# Fitting a minibinder to a universal stress protein

A surface that combines greasy side chains with an exposed strand edge poses two chemical problems. The side chains need a nonpolar partner to cover them, while the strand's backbone needs hydrogen bonds in the right geometry. Here that surface belongs to a universal stress protein from Myxococcota, and the partner is a 79-residue minibinder. All structures and binding outcomes below are computed predictions, not measurements.

Target sequence: MSFSRILVPVDYSDHCRSALDYALFLAGQLGANVDIVHIWDRPEYVPDMTVLGKDGSPSRSLVDMIRDNAEAEMTDFLAKVKVPPGVTLTHHLESGEPASAILTTAQRTGADLVVIGTHGRTGVRYLLLGSIAEKLVRMCSTPVLTVPPKAEP

Starting binder: MMINRMNDPNFTEIIDLLPDGRFRMRVISKEQTTEKEFSAEEALSLSFEEFDKIVPSDISDEMKKLILLLFKIRVKENQ

The binder's first strand pairs with the target's strand at V144 and T146. Its third helix lies across target F3, Y22, F25, L26 and L30. Each mutant is made from the best design so far, called the incumbent, and compared with it. Mutated positions always belong to the binder.

## R5->Y and L69->V

Put simply, these mutations are predicted to make the binder stick far less tightly. In the incumbent, strand residue R5 forms a backbone hydrogen bond with target T146, and helix residue L69 rests against target L26 and L30. The mutant cannot be placed reliably. Valine's shorter reach may matter, but neither mutation can be blamed individually.

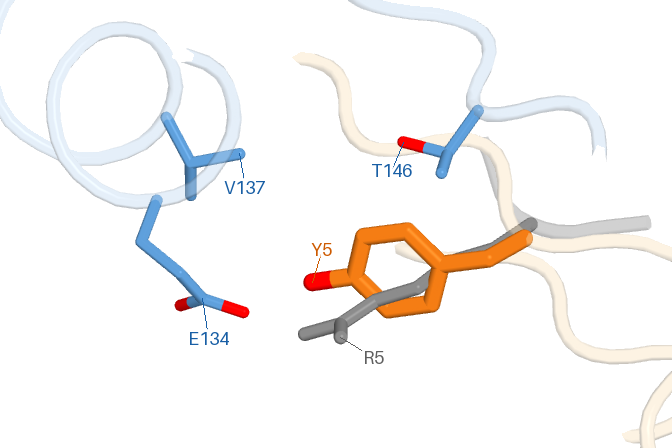
R5->Y overlaid on the earlier pose near target E134, V137 and T146, with the old side chain gray, the new one orange and target residues blue. Each close-up shows one of several predicted models, with close polar atoms joined by dashes; the description keeps to bonds found in a majority of the models.

## L69->Y

The predicted result for this mutant is a large loss relative to the incumbent, with no dependable binding position. Tyrosine brings a rigid ring and a hydroxyl to target L26 and L30, which probably suit leucine's smaller, wholly nonpolar shape better.

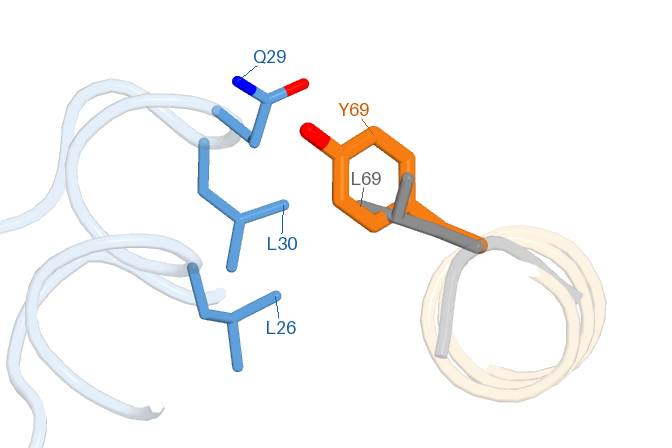
L69->Y overlaid on the earlier pose, with target L26, Q29 and L30.

## M6->K

M6->K leaves a much weaker predicted binder whose placement is uncertain. From the strand, methionine covers target L113, P143 and L145. Lysine is similarly long, but burying its charge among these nonpolar groups would be costly.

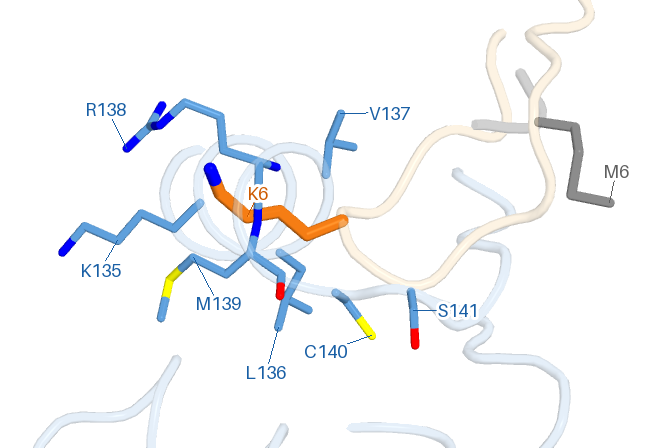
M6->K overlaid on the earlier pose, with target K135 through S141.

## N7->H

With N7->H, the design is likely a far poorer binder than the incumbent. N7 touches target V137 and hydrogen-bonds to V144, backbone to backbone. Histidine could make the same bond, yet no reliable complex emerges, so its ring may fit badly at the strand's end.

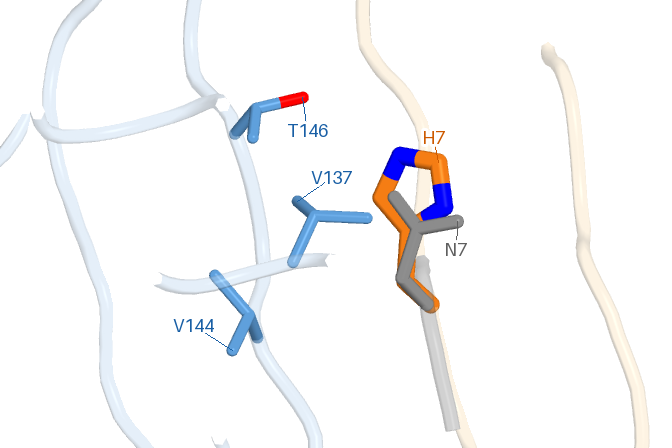
N7->H with target V137, V144 and T146.

## M63->L

For predicted binding, M63->L is strongly detrimental. Leucine at this helix position keeps methionine's contacts with target F3 and P143, although binder M6 loses touch with target L113. So small a change in contacts does not explain so large a loss.

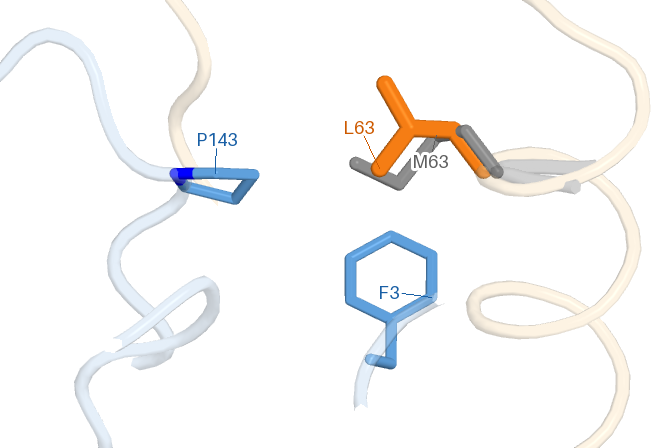
M63->L with target F3 and P143.

## I3->E

The computed verdict on I3->E is a severe setback, with the binder's position unresolved. I3 only grazes target P148, so contacts offer little explanation. Isoleucine favors strand structure more than glutamate does, and it may help hold the binder's own shape.

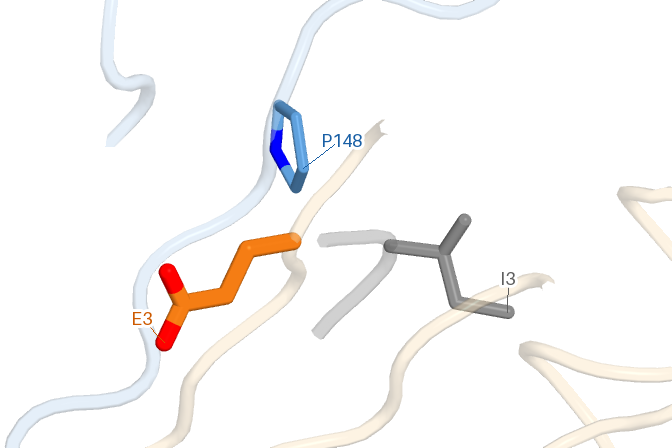
I3->E overlaid on the earlier pose, with target P148.

## N4->L and N7->S

Together these mutations are predicted to loosen binding greatly, and the binder shifts. N4 had skimmed target Y22, L145, T146 and P148, whereas L4 brushes T50 and V51. S7 bonds to the backbone of target D48 instead of V144. Binder M6, M63 and L66 also lose target L145, P143 and L30, respectively. The original strand pairing is disrupted, though either mutation could be responsible.

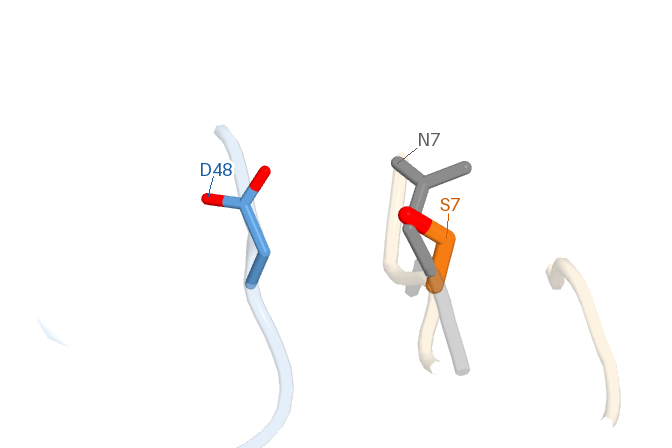
N7->S with target D48, the old binder overlaid on the new pose.

## N4->S and R74->L

This pair yields a predicted loss against the incumbent, and a different binding position. Helix residue R74 had leaned on target Y22; L74 instead meets target M65, while S4 lightly touches V51 and L52. The new contacts reflect relocation of the whole binder and say little about either side chain alone.

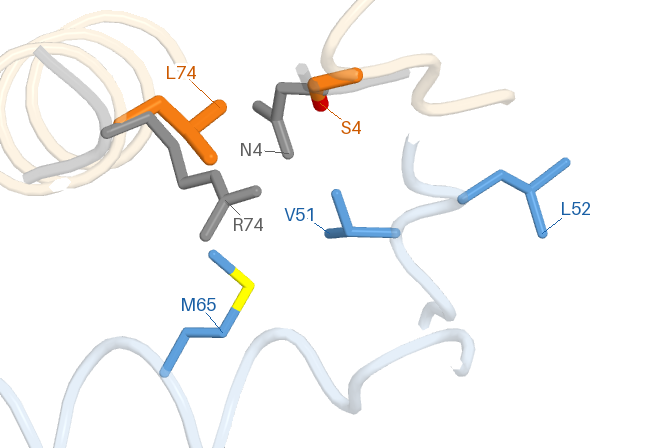
N4->S and R74->L with target V51, L52 and M65, the old binder overlaid on the new pose.

## L70->F

L70->F makes the binder much weaker in prediction, with no trustworthy placement. L70 sits among target Y22, L26 and L145, where the target's helix meets its strand. Phenylalanine is suitably nonpolar but probably too bulky for that space.

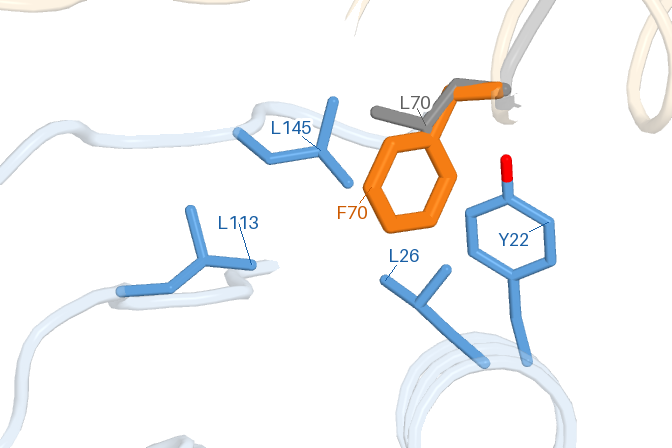
L70->F overlaid on the earlier pose, with target Y22, L26, L113 and L145.

## M63->N

Carrying M63->N, the design likely binds far more poorly and settles nowhere convincingly. A short polar amide is a poor cover for target F3 and P143. Since leucine also loses here, methionine's length and flexibility may count alongside its greasiness.

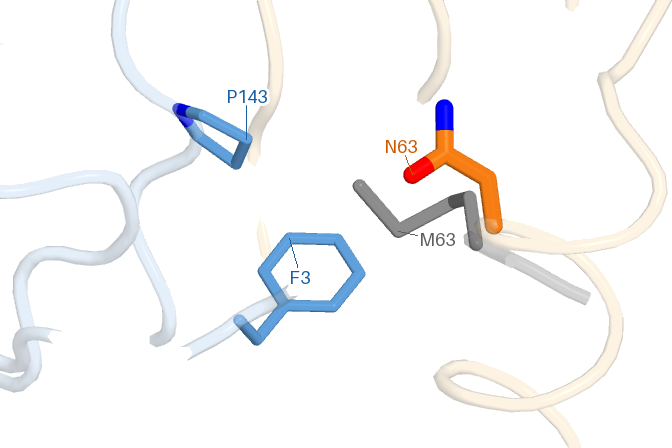
M63->N overlaid on the earlier pose, with target F3 and P143.

## E62->V and L66->M

These mutations are highly detrimental to modelled binding, and the complex becomes uncertain. In the incumbent's helix, E62 lies against target M1, while L66 nestles among target F3, L26, L30 and L113. Valine favors helices less and methionine reshapes a central contact, but their effects cannot be separated.

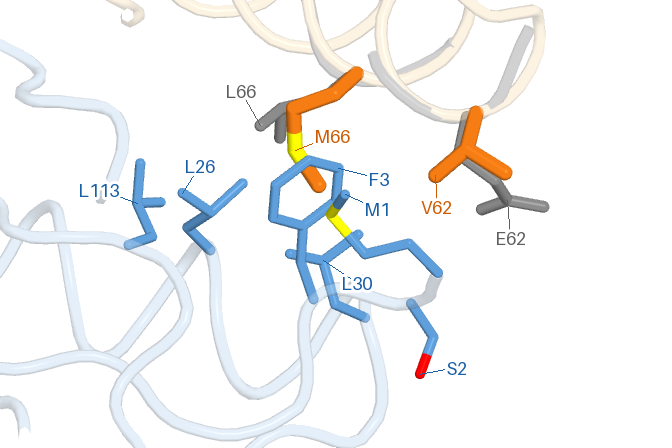
E62->V and L66->M overlaid on the earlier pose, with target M1, S2, F3, L26, L30 and L113.

## R5->K and L70->Y

The computed verdict is again a large loss, without a reliable placement. Lysine keeps the charge of R5 and could keep its backbone bond to target T146. Tyrosine repeats the aromatic bulk already tried against target Y22, L26 and L145, making it the likelier culprit, though that is not isolated.

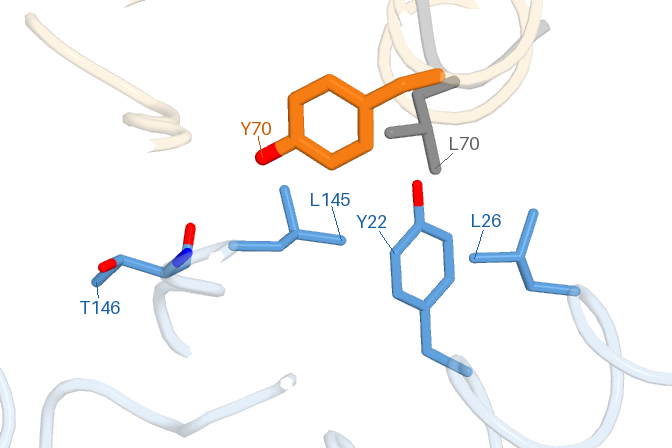
L70->Y overlaid on the earlier pose, with target Y22, L26, L145 and T146.

## L66->Y

In short, L66->Y is expected to make the binder hold less tightly. The binder moves elsewhere, with Y66 hydrogen-bonding to target D41 and touching target P43 and I66. The original hollow beside target F3, L26, L30 and L113 presumably accommodates leucine better than a large ring with a polar tip.

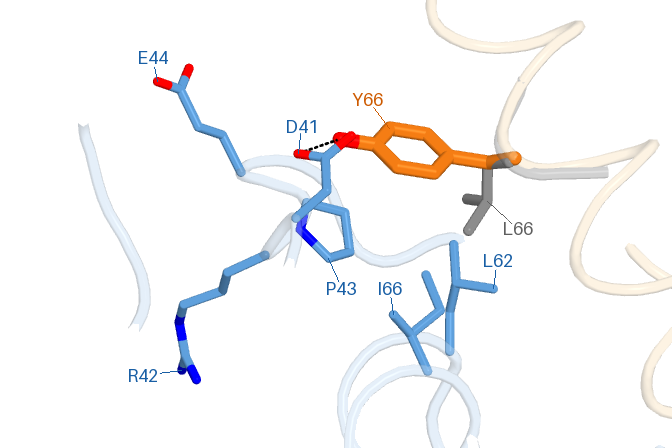
L66->Y with target D41, R42, P43, E44, L62 and I66, the old binder overlaid on the new pose.

## I3->P

For I3->P, the prediction is a steep loss against the incumbent and an unresolved complex. The faint contact with target P148 hardly accounts for this. Proline lacks a backbone NH and restricts the chain, so, like glutamate, it may undermine the binder's strand.

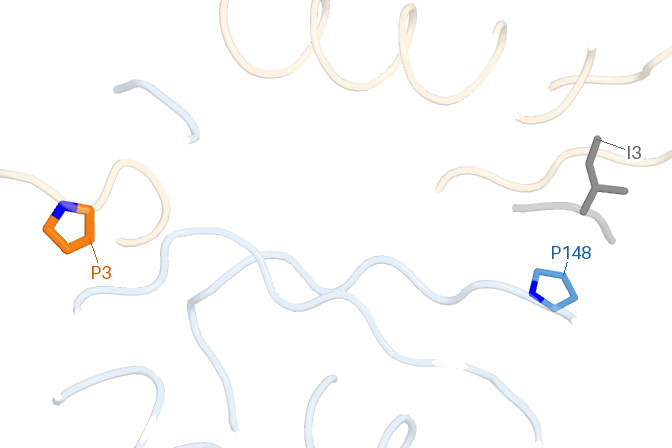
I3->P overlaid on the earlier pose, with target P148.

## L69->I and E77->Q

This pair leaves a far weaker predicted binder. Further along the helix, E77 had only brushed target Y22 and K150, and Q77 now rests on Y22 and F25. Meanwhile I69 gives up target L26 and L30 for target M1. Every replacement of L69 has accompanied a large loss, suggesting that leucine's shape matters, although Q77 may contribute here.

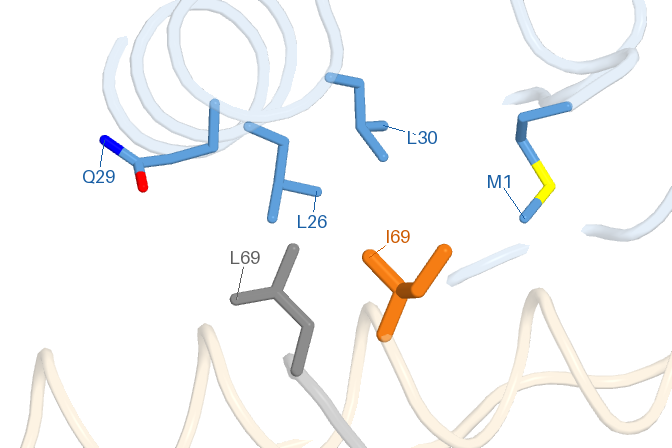
L69->I with target M1, L26, Q29 and L30.

## I3->K and M6->Q

With both mutations, the design is likely a much poorer binder, and its position is unclear. Lysine replaces the isoleucine near target P148, while glutamine offers a polar amide to target L113, P143 and L145. Both positions have already suffered from polar substitutions, so either could explain the loss.

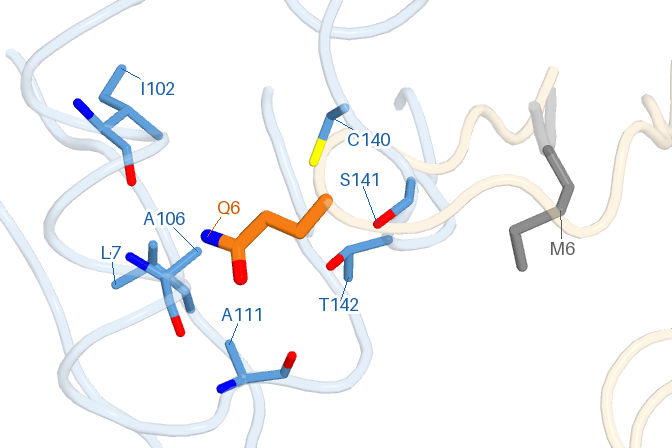
M6->Q overlaid on the earlier pose, with target L7, I102, A106, A111, C140, S141 and T142.

## L70->I

For predicted binding, L70->I is beneficial, and this mutant becomes the incumbent. Isoleucine retains target L26 and L145 but no longer presses against Y22. The gain thus comes without added contacts at this position. Moving the branch closer to the backbone may ease the fit in a space where aromatic rings fare badly.

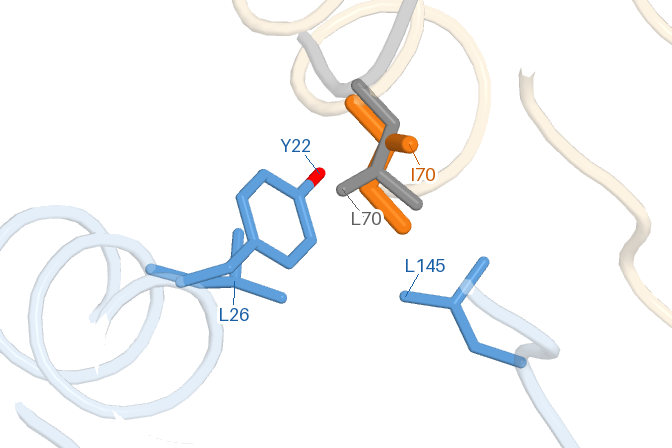
L70->I with target Y22, L26 and L145.

## N4->L and M6->L

The computed verdict on this pair is an improvement, and both mutations join I70 in the new incumbent. Where N4 skimmed target L145, T146 and P148, L4 settles against L145 and V147. L6 keeps target L145 but releases L113.

Elsewhere, binder I73 gains target L26, R74 gains a hydrogen bond to the backbone of target P148, and E77 meets target K150. Binder M63 and L66 lose target P143 and L113, respectively. Better nonpolar cover of the target's strand is a plausible cause, but neither mutation earns sole credit. N4->L also appeared in a losing mutant with N7->S, so its context matters.

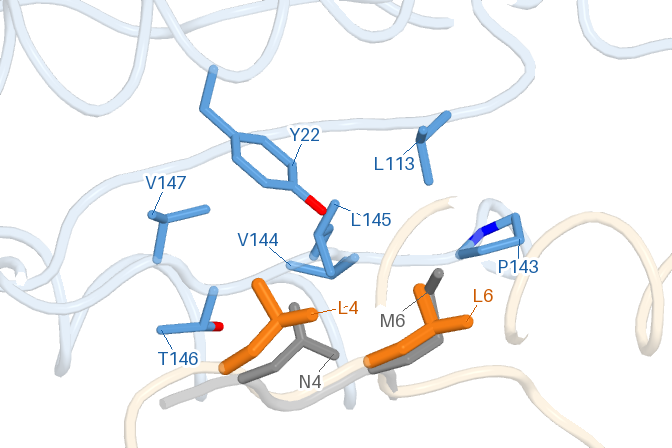
N4->L and M6->L with target Y22, L113 and P143 through V147.

## R74->Y

Put simply, R74->Y is predicted to weaken the binder's grip drastically. In the incumbent, arginine lies against target Y22 and K150 and hydrogen-bonds to the backbone of P148 and P149. The mutant binds in another position, with Y74 just grazing target M65. Like leucine earlier, tyrosine lacks arginine's flexible reach and multiple hydrogen-bond donors, which may help fix the binder at this site.

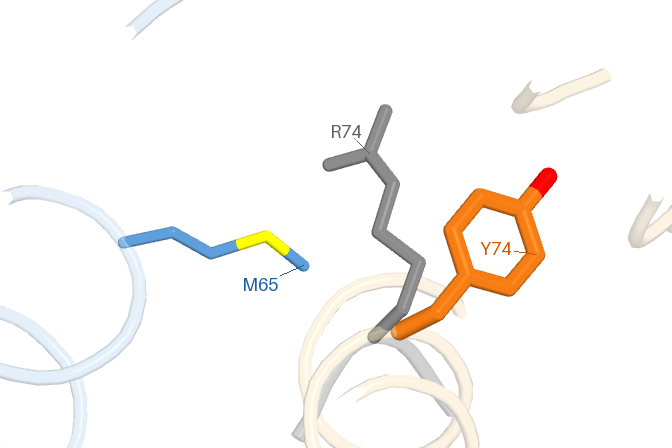
R74->Y with target M65, the old binder overlaid on the new pose.

## The resulting design

The best design carries N4->L, M6->L and L70->I. It is predicted to bind far better than the starting binder, with a confidently modelled interface.

Final binder: MMILRLNDPNFTEIIDLLPDGRFRMRVISKEQTTEKEFSAEEALSLSFEEFDKIVPSDISDEMKKLILLIFKIRVKENQ

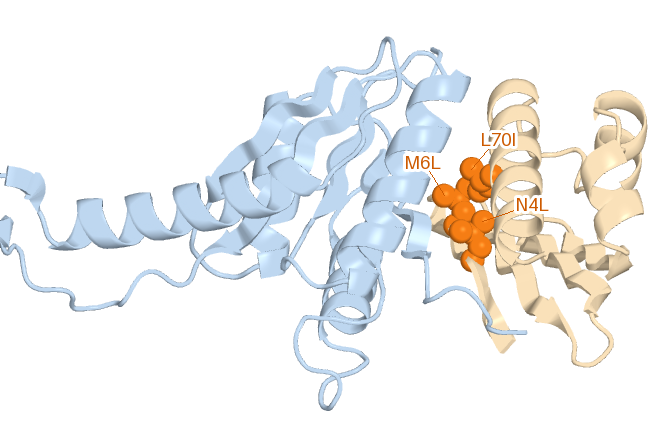
The whole final complex, with the target pale blue, the binder pale orange and the side chains that differ from the start as orange spheres.

## What this target wants

The predictions favor a binder strand paired through the backbones of R5 and N7 to target T146 and V144, with leucines at binder positions 4 and 6 covering target L145 and V147. They also favor keeping N7, and I3 despite its scant contact.

On the binder's helix, the preferred side chains are nonpolar and specific in shape: M63 and L66 against target F3, L69 against L26 and L30, and I70 against L26 and L145. I73, never varied, covers target Y22, F25 and L26. At the rim, binder R74 supplies hydrogen bonds to the target's terminal loop.

The predictions disfavor aromatic rings at binder positions 66, 69, 70 and 74, polar side chains at 6 and 63, and glutamate or proline at 3. Even conservative swaps need individual testing, since M63->L loses heavily in predicted binding while L70->I gains.